Researcher: The target is an ABM domain-containing protein from Verrucomicrobiales.

Target sequence: MVFVNLQLRIKKGLESEFIEELNVLLKETRAYEGCHAVYFIQNQDDPSNLEFCSKWDSRQHYENYLQWRIDSGILEDVSNRYGDGDPVWRYFDLVSEF

Starting minibinder: METALERELRRILREEGFPEEEEVVRVYREARRNGQGQLSALLIILFRYRENPEYRAVFRRIYRALAQ

Predicted starting complex, target first:
């Protein structure tokens, strides 16, 4: 079980529109093979910082999902419209869940 | 010192005739220094060059080749 964090910087003034569009897309993410949970979160002190936290059966399951998004072109399209900096991926072992 | 993955990245870029080879390697190294894994660093490069469809094809090929 892996916990994946993806940190984004979003163009100022476009955060709400980004959220609305991603809420539609994230339903597909949650349904993808190996996904157990998706949390879409926004930094209260820096609203242009939005992140995904997700649980997957393995790192390979997440990377399969990511490849699918890359192959469709949606990742580049969304980044062109909303992105304002490099994404940051971090991968964690899920040590405990309470 | 250049790693094996950096050498292979340069090789593919040269084969494709990519004009900004040194900048691409610099972006890769910066991402690695900032704690990103090899594959995530390659994805960051893909995202930085995402507006040019020809470059996207090159970097998708690079990702597939180096993610093996």
């Amino acid at each position: 079980m892996v916990f994946v964090n993806l940190q984004l910087r979003i163009k100022k003034g476009l955060e709400s529109e980004f959220i609305e569009e991603l809420n539609v897309l994230l339903k597909e993410t949650r349904a993808y093979e190996g996904c157990h949970a998706v949390y879409f979160i926004q930094n209260q002190d820096d609203p242009s910082n939005l992140e995904f936290c997700s649980k997957w059966d393995s790192r390979q399951h997440y990377e399969n999902y990511l490849q699918w998004r890359i192959d469709s072109g949606i990742l580049e399209d969304v980044s062109n419209r909303y992105g304002d900096g490099d994404p940051v991926w971090r991968y964690f072992d899920l040590v405990s869940e309470f | 010192m250049e790693t094996a993955l950096e050498r292979e990245l340069r090789r593919i870029l040269r084969e494709e005739g990519f004009p900004e080879e040194e900048e691409v390697v610099r972006v890769y190294r910066e991402a690695r220094r900032n704690g990103q894994g090899q594959l995530s660093a390659l994805l960051i490069i893909l995202f930085r060059y995402r507006e040019n469809p020809e470059y996207r094809a090159v970097f998708r090929r690079i990702y597939r080749a180096l993610a093996q």

Modeller: Every structure and effect on binding here is computed from a prediction of the interface, not measured.

Researcher: Would ordering Phe47Lys with Tyr63Ile give me a better binder?

Modeller: No, it is predicted to be worse, so the starting design remains the incumbent. Binder Phe47 rests against target Ser79 and Pro87, and binder Tyr63 against target Gln67. The candidate has no reliable placement on the target. A charge may be unwelcome where the Phe47 ring sits, but either mutation could be responsible.

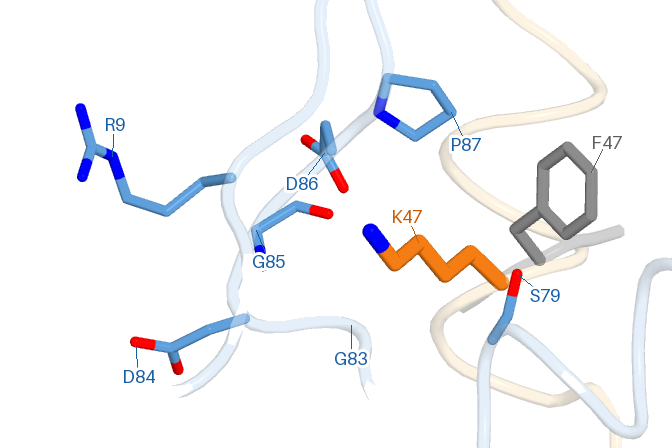
Phe47Lys laid onto the earlier design's pose, with the old side chain gray, the new one orange, and target residues including Ser79 and Pro87 blue. The close-ups each come from a single predicted structure, whose polar contacts are dashed; the text goes by what most predictions agree on, which may be fewer bonds.

Researcher: Do Ile44Trp and Phe47Val leave affinity intact?

Modeller: No, predicted affinity drops. In the incumbent's third helix, Ile44 touches target Asp86, beside the patch that binder Phe47 covers. Enlarging one side chain and shrinking the other may spoil that fit, though the new complex is too uncertain to show how.

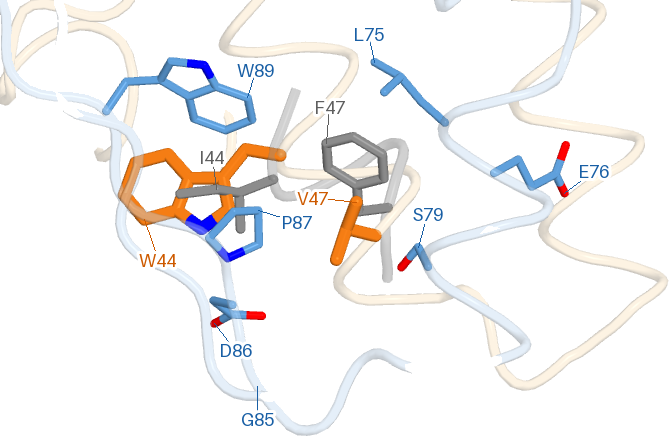
Ile44Trp and Phe47Val near target Ser79, Asp86 and Pro87.

Researcher: Do Gln36Gly, Leu43Ala and Ile44Glu strengthen the hold on the target?

Modeller: No, modelled binding weakens, and no dependable pose emerges. Binder Gln36 hydrogen-bonds to the backbone of target Trp89, while binder Leu43 nestles among target Leu66, Ile70 and Trp89. The candidate cuts both side chains back and puts an acid near target Asp86, all plausible costs.

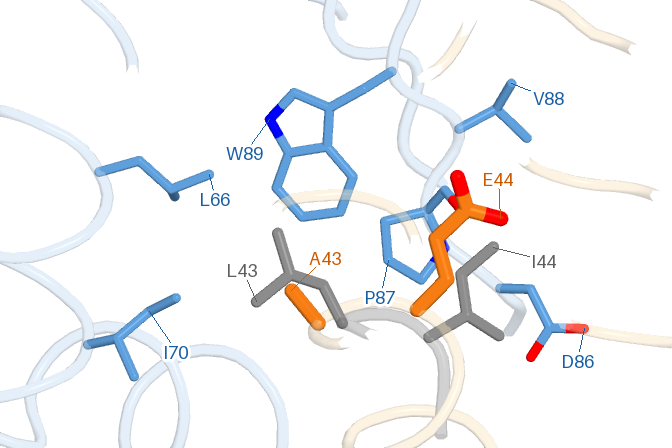
Leu43Ala and Ile44Glu with target Leu66, Ile70, Asp86 and Trp89.

Researcher: Would Arg48His with Tyr55Phe make a better binder?

Modeller: Yes, a far better one in the predictions, and it becomes the incumbent. Binder Arg48 forms a salt bridge with target Asp86, which the histidine only grazes. Binder position 55 has no lasting target contact either way. Elsewhere, binder Leu39 gains target Leu66, binder Phe47 reaches target Leu8, and binder Arg50 rearranges its hydrogen bonds. Better hydrophobic seating may explain the gain, but neither mutation can be credited alone.

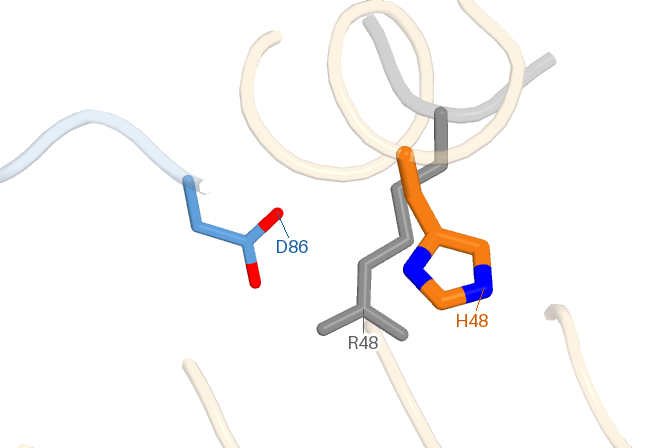
Arg48His beside target Asp86.

Researcher: Does affinity survive Gln36Gly, Leu46Ser and Tyr63Phe?

Modeller: No, computed affinity falls sharply. The glycine makes a backbone hydrogen bond with target Trp89 but loses the packing against target Val88 and Trp89. The serine gives up leucine's contact with target Glu76, while the phenylalanine still meets target Ile70. Binder Phe47 also leaves target Leu8, so lost packing is a likely cause.

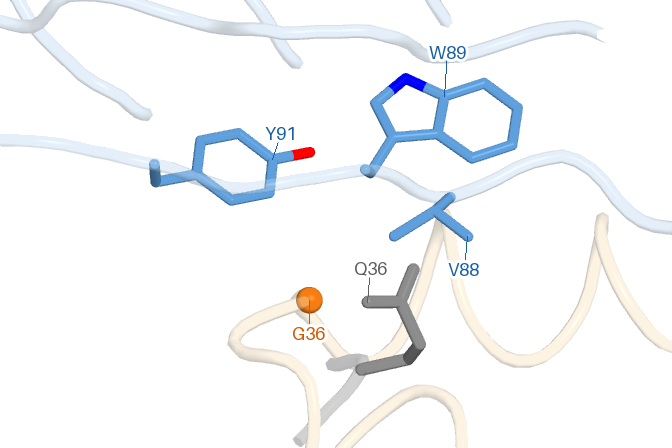
Gln36Gly with target Val88, Trp89 and Tyr91.

Researcher: Do Ile44Glu and Leu46Tyr tighten binding?

Modeller: No, binding is expected to be much weaker, and the candidate cannot be placed with confidence. Binder Ile44 lies against target Asp86 and Pro87, where glutamate could be repelled. Binder Leu46 lies against target Glu76, where tyrosine may fit less well.

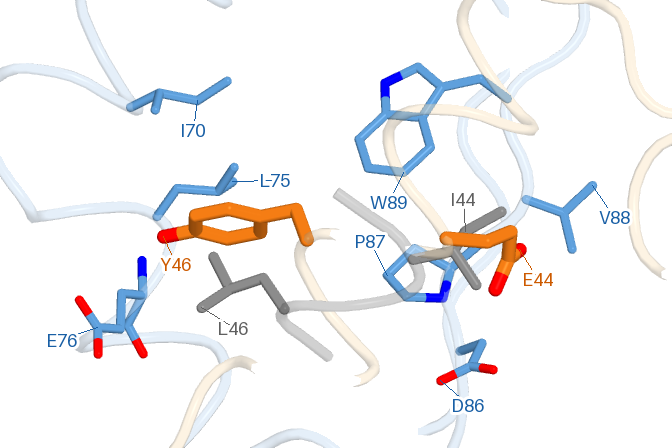
Ile44Glu and Leu46Tyr near target Glu76, Asp86 and Pro87.

Researcher: Would I get a better binder from Ser40Thr and Phe59Tyr?

Modeller: No, the prediction is a worse one. Binder position 40 still touches target Trp89, and binder position 59 still just brushes target Ile70 and Glu76. Binder Gln36 loses target Val88, and binder Arg56 loses a hydrogen bond to the backbone of target Glu76, but the mutated sites themselves offer no clear explanation.

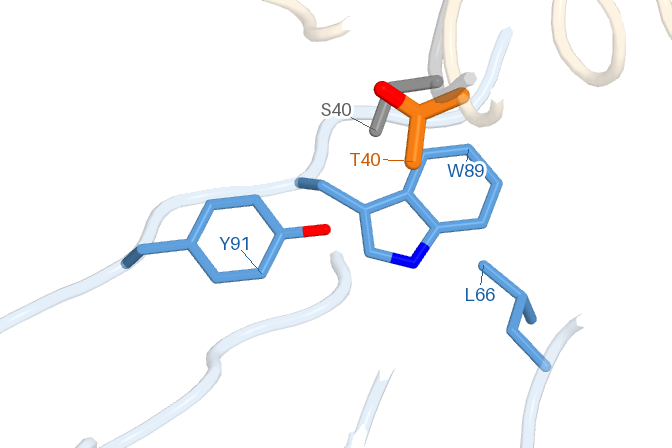
Ser40Thr among target Leu66, Trp89 and Tyr91.

Researcher: Is affinity preserved with Val27Ala, Ile44Glu and Tyr63Phe?

Modeller: No, predicted affinity drops steeply, with no trustworthy pose. Binder Val27, in the second helix, makes no steady contact with the target, and binder Tyr63 leans on target Ile70. Every candidate carrying Ile44Glu loses its pose, which fits repulsion from target Asp86, although that mutation never appears alone.

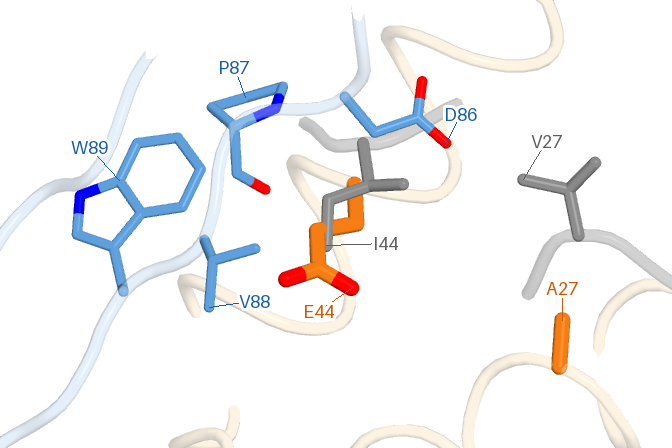
Ile44Glu and Val27Ala, shown with target Asp86, Pro87 and Trp89.

Researcher: Do His48Tyr and Arg60Asn strengthen the grip?

Modeller: No, the modelled grip is far weaker and the arrangement unresolved. Binder Arg60, in the fourth helix, forms a salt bridge with target Glu76 that a short, neutral asparagine cannot make. Binder His48 only skims target Asp86, though a larger ring there might also contribute.

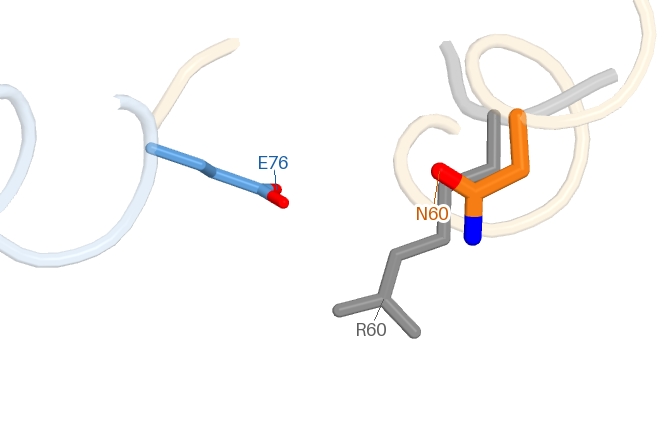
Arg60Asn beside target Glu76.

Researcher: Would ordering Ser40Ala with Arg50Val improve on the incumbent?

Modeller: No, it is predicted to bind far worse. The alanine retains contact with target Trp89. Binder Arg50 extends from a loop across target Ser79, Gly83 and Asp84, hydrogen-bonding to target Asn80 and the Gly83 backbone. Valine merely touches target Ser79 and Asn80, so the lost reach and hydrogen bonds are the likelier problem.

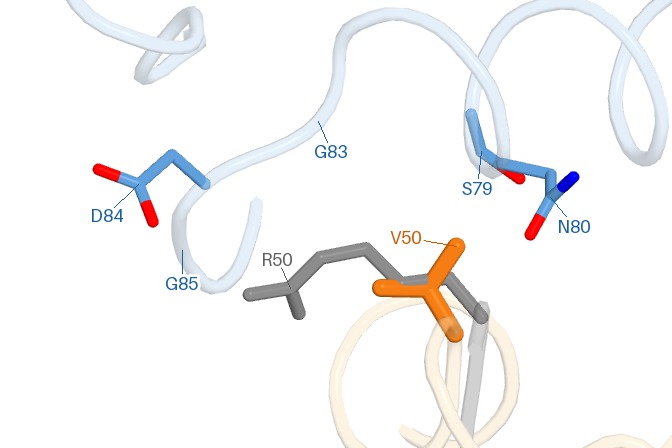
Arg50Val with target Ser79, Asn80, Gly83 and Asp84.

Researcher: Do Leu46Asp, Phe47Trp and Glu51Asp leave affinity intact?

Modeller: No, computed affinity declines. The tryptophan keeps phenylalanine's contacts and adds a hydrogen bond to the backbone of target Gly85. However, binder Asp46 puts negative charge beside target Glu76, and binder position 51 trades a salt bridge with target Lys11 for a hydrogen bond to target Asn80. Poorer charge matching may outweigh the additions.

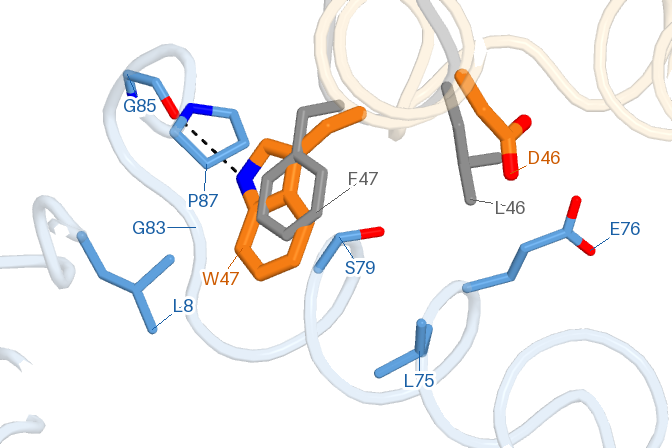
Phe47Trp and Leu46Asp near target Leu8, Glu76 and Gly85.

Researcher: Do Leu43Phe and Arg50Lys make the binder hold more firmly?

Modeller: No, predicted binding is much weaker. The phenylalanine loses target Leu66 and spreads toward target Glu76 and Pro87. The lysine retains the hydrogen bond to the backbone of target Gly83 but approaches target Lys11, whose salt bridge with binder Glu51 disappears. Both bulk and repulsion could matter.

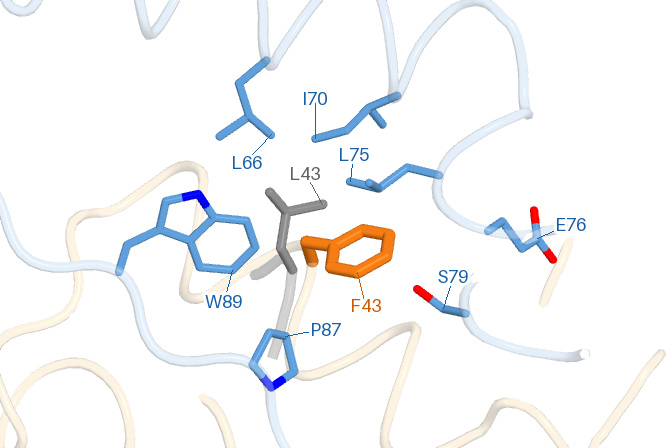
Leu43Phe among target Leu66, Ile70, Leu75 and Trp89.

Researcher: Would Gln36Asn, Ser40Ala and Arg64Gln give me a better binder?

Modeller: Yes, a better one by prediction, and all three pass into the new incumbent. The shorter amide at binder position 36 exchanges contacts with target Val88 and Trp89 for a hydrogen bond to target Tyr91. Binder Ala40 stays against target Trp89, and binder position 64 has no stable target contact before or after. Nearby, the backbone of binder Gly35 gains a hydrogen bond to target Arg59, suggesting a better-seated loop.

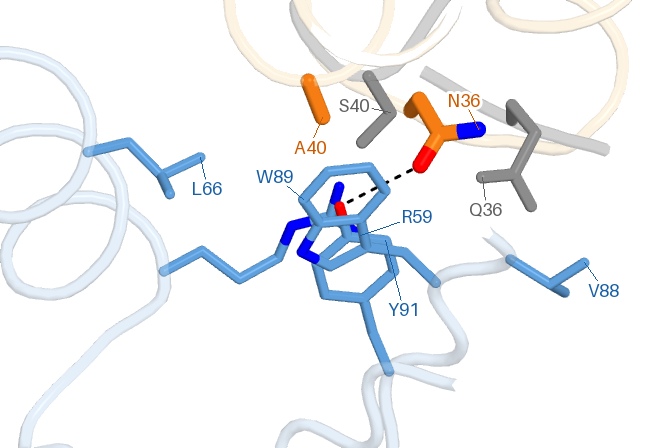
Gln36Asn and Ser40Ala with target Arg59, Trp89 and Tyr91.

Researcher: Is affinity unchanged by Leu43Val and Ala67Leu?

Modeller: No, predicted affinity actually increases, making this the incumbent. The valine releases target Leu66 but keeps target Ile70, Leu75 and Trp89. Near the end of the binder's fourth helix, leucine settles against target Gln67, which alanine scarcely reaches. The compact valine, the added packing or both may help.

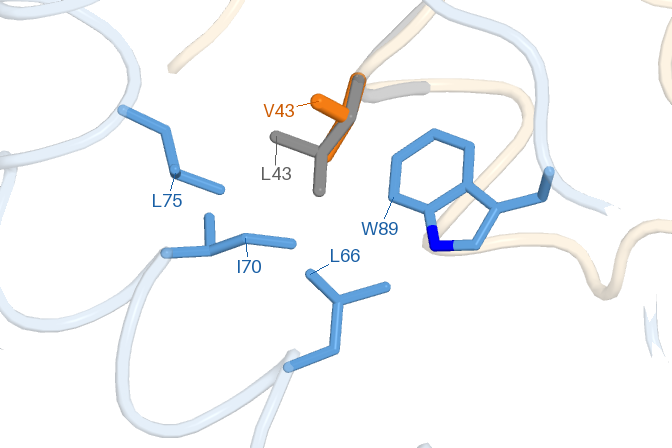
Leu43Val among target Leu66, Ile70, Leu75 and Trp89.

Researcher: Do Phe47His, Glu51Asp and Phe59Ile strengthen binding?

Modeller: No, modelled binding is far weaker, with no convincing pose. Histidine brings polarity to where binder Phe47 meets target Leu8 and Pro87. Aspartate may fall short of target Lys11, and isoleucine removes the ring lying on target Ile70 and Glu76. Their separate effects are unknown.

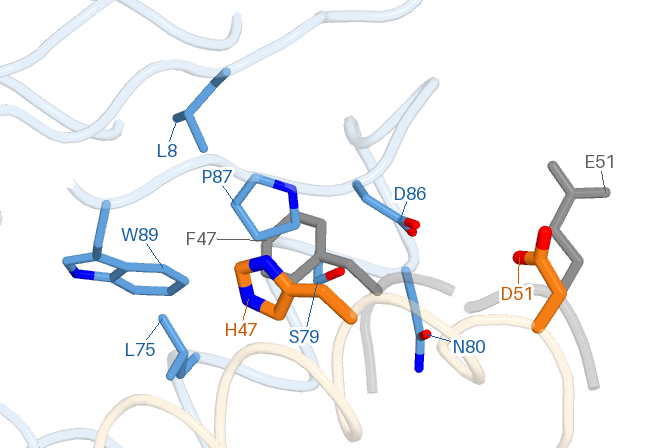
Phe47His and Glu51Asp near target Leu8, Asn80 and Pro87.

Researcher: Would Gly35Gln, Leu46Lys and Arg60Leu be a better binder to order?

Modeller: No, it is expected to be far worse, and its placement is uncertain. Glutamine could disturb the binder loop that meets target Arg59. Lysine might suit target Glu76, but it replaces a leucine that also covers hydrophobic target Leu75. Removing binder Arg60 sacrifices its salt bridge to target Glu76 and its hydrogen bond to the backbone of target Ile70.

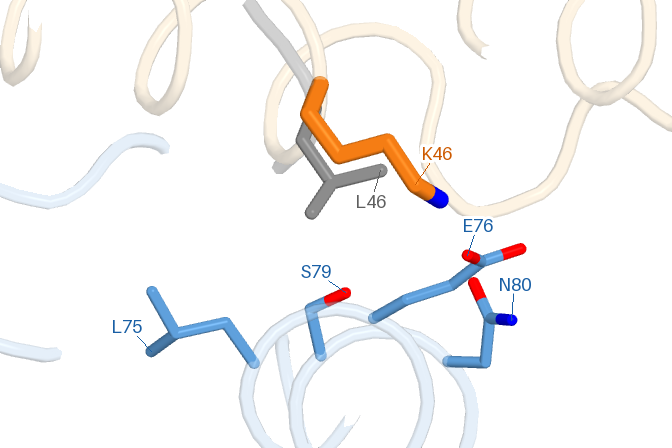
Leu46Lys beside target Leu75 and Glu76.

Researcher: Do Val43Ile and Leu46Tyr leave affinity intact?

Modeller: No, predicted affinity drops greatly. The isoleucine regains target Leu66, and the tyrosine hydrogen-bonds to target Glu76 and Asn80 while leaving target Leu75. Meanwhile, binder Asn36 loses target Tyr91, and binder Phe47 loses target Leu8 and Gly83. The local gains seem to come at the expense of the wider fit.

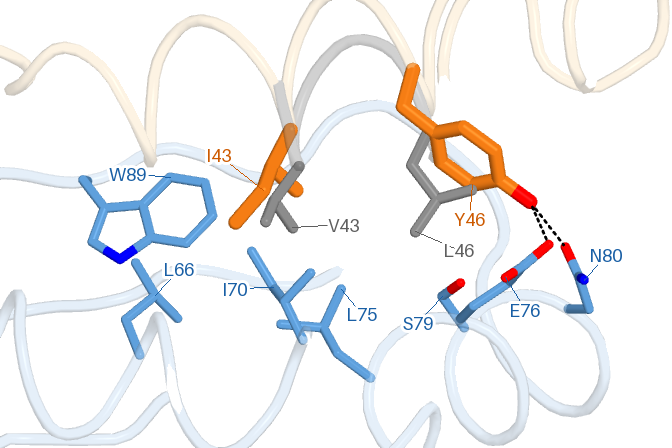
Val43Ile and Leu46Tyr with target Leu66, Leu75, Glu76 and Asn80.

Researcher: Which design is best overall?

Modeller: The incumbent carrying Gln36Asn, Ser40Ala, Leu43Val, Arg48His, Tyr55Phe, Arg64Gln and Ala67Leu. It is predicted to bind far better than the start, with a confidently modelled interface.

Its sequence: METALERELRRILREEGFPEEEEVVRVYREARRNGNGQLAALVIILFHYRENPEFRAVFRRIYQALLQ

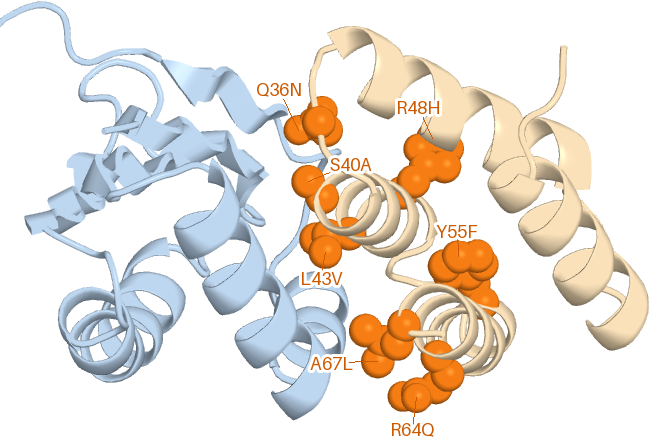
The final complex, with the target pale blue, the binder pale orange and side chains that differ from the start as orange spheres.

Researcher: What does this target want from a binder?

Modeller: The predictions favor a hydrophobic face on the binder's third helix. Compact Leu39, Ala40, Val43, Ile44 and Leu46 cover the target's Leu66, Ile70, Leu75, Pro87 and Trp89, while the ring of binder Phe47 reaches target Leu8. From the binder's fourth helix, Phe59, Tyr63 and Leu67 add packing around target Gln67 and Ile70.

Around that face, they favor matched polar partners: binder Arg60 with target Glu76, binder Glu51 with target Lys11, binder Asn36 with target Tyr91, and the binder's Gly35 backbone with target Arg59. The long binder Arg50 reaches the target's Gly83 loop, and binder His48 hydrogen-bonds to target Asp86 in the final complex.

They disfavor candidates with acids at binder positions 44 or 46, aromatic rings at 43, 44 or 46, small or polar replacements for Phe47, or loss of the arginines at 50 and 60. Because every candidate combines mutations, each of these single-position preferences remains an inference.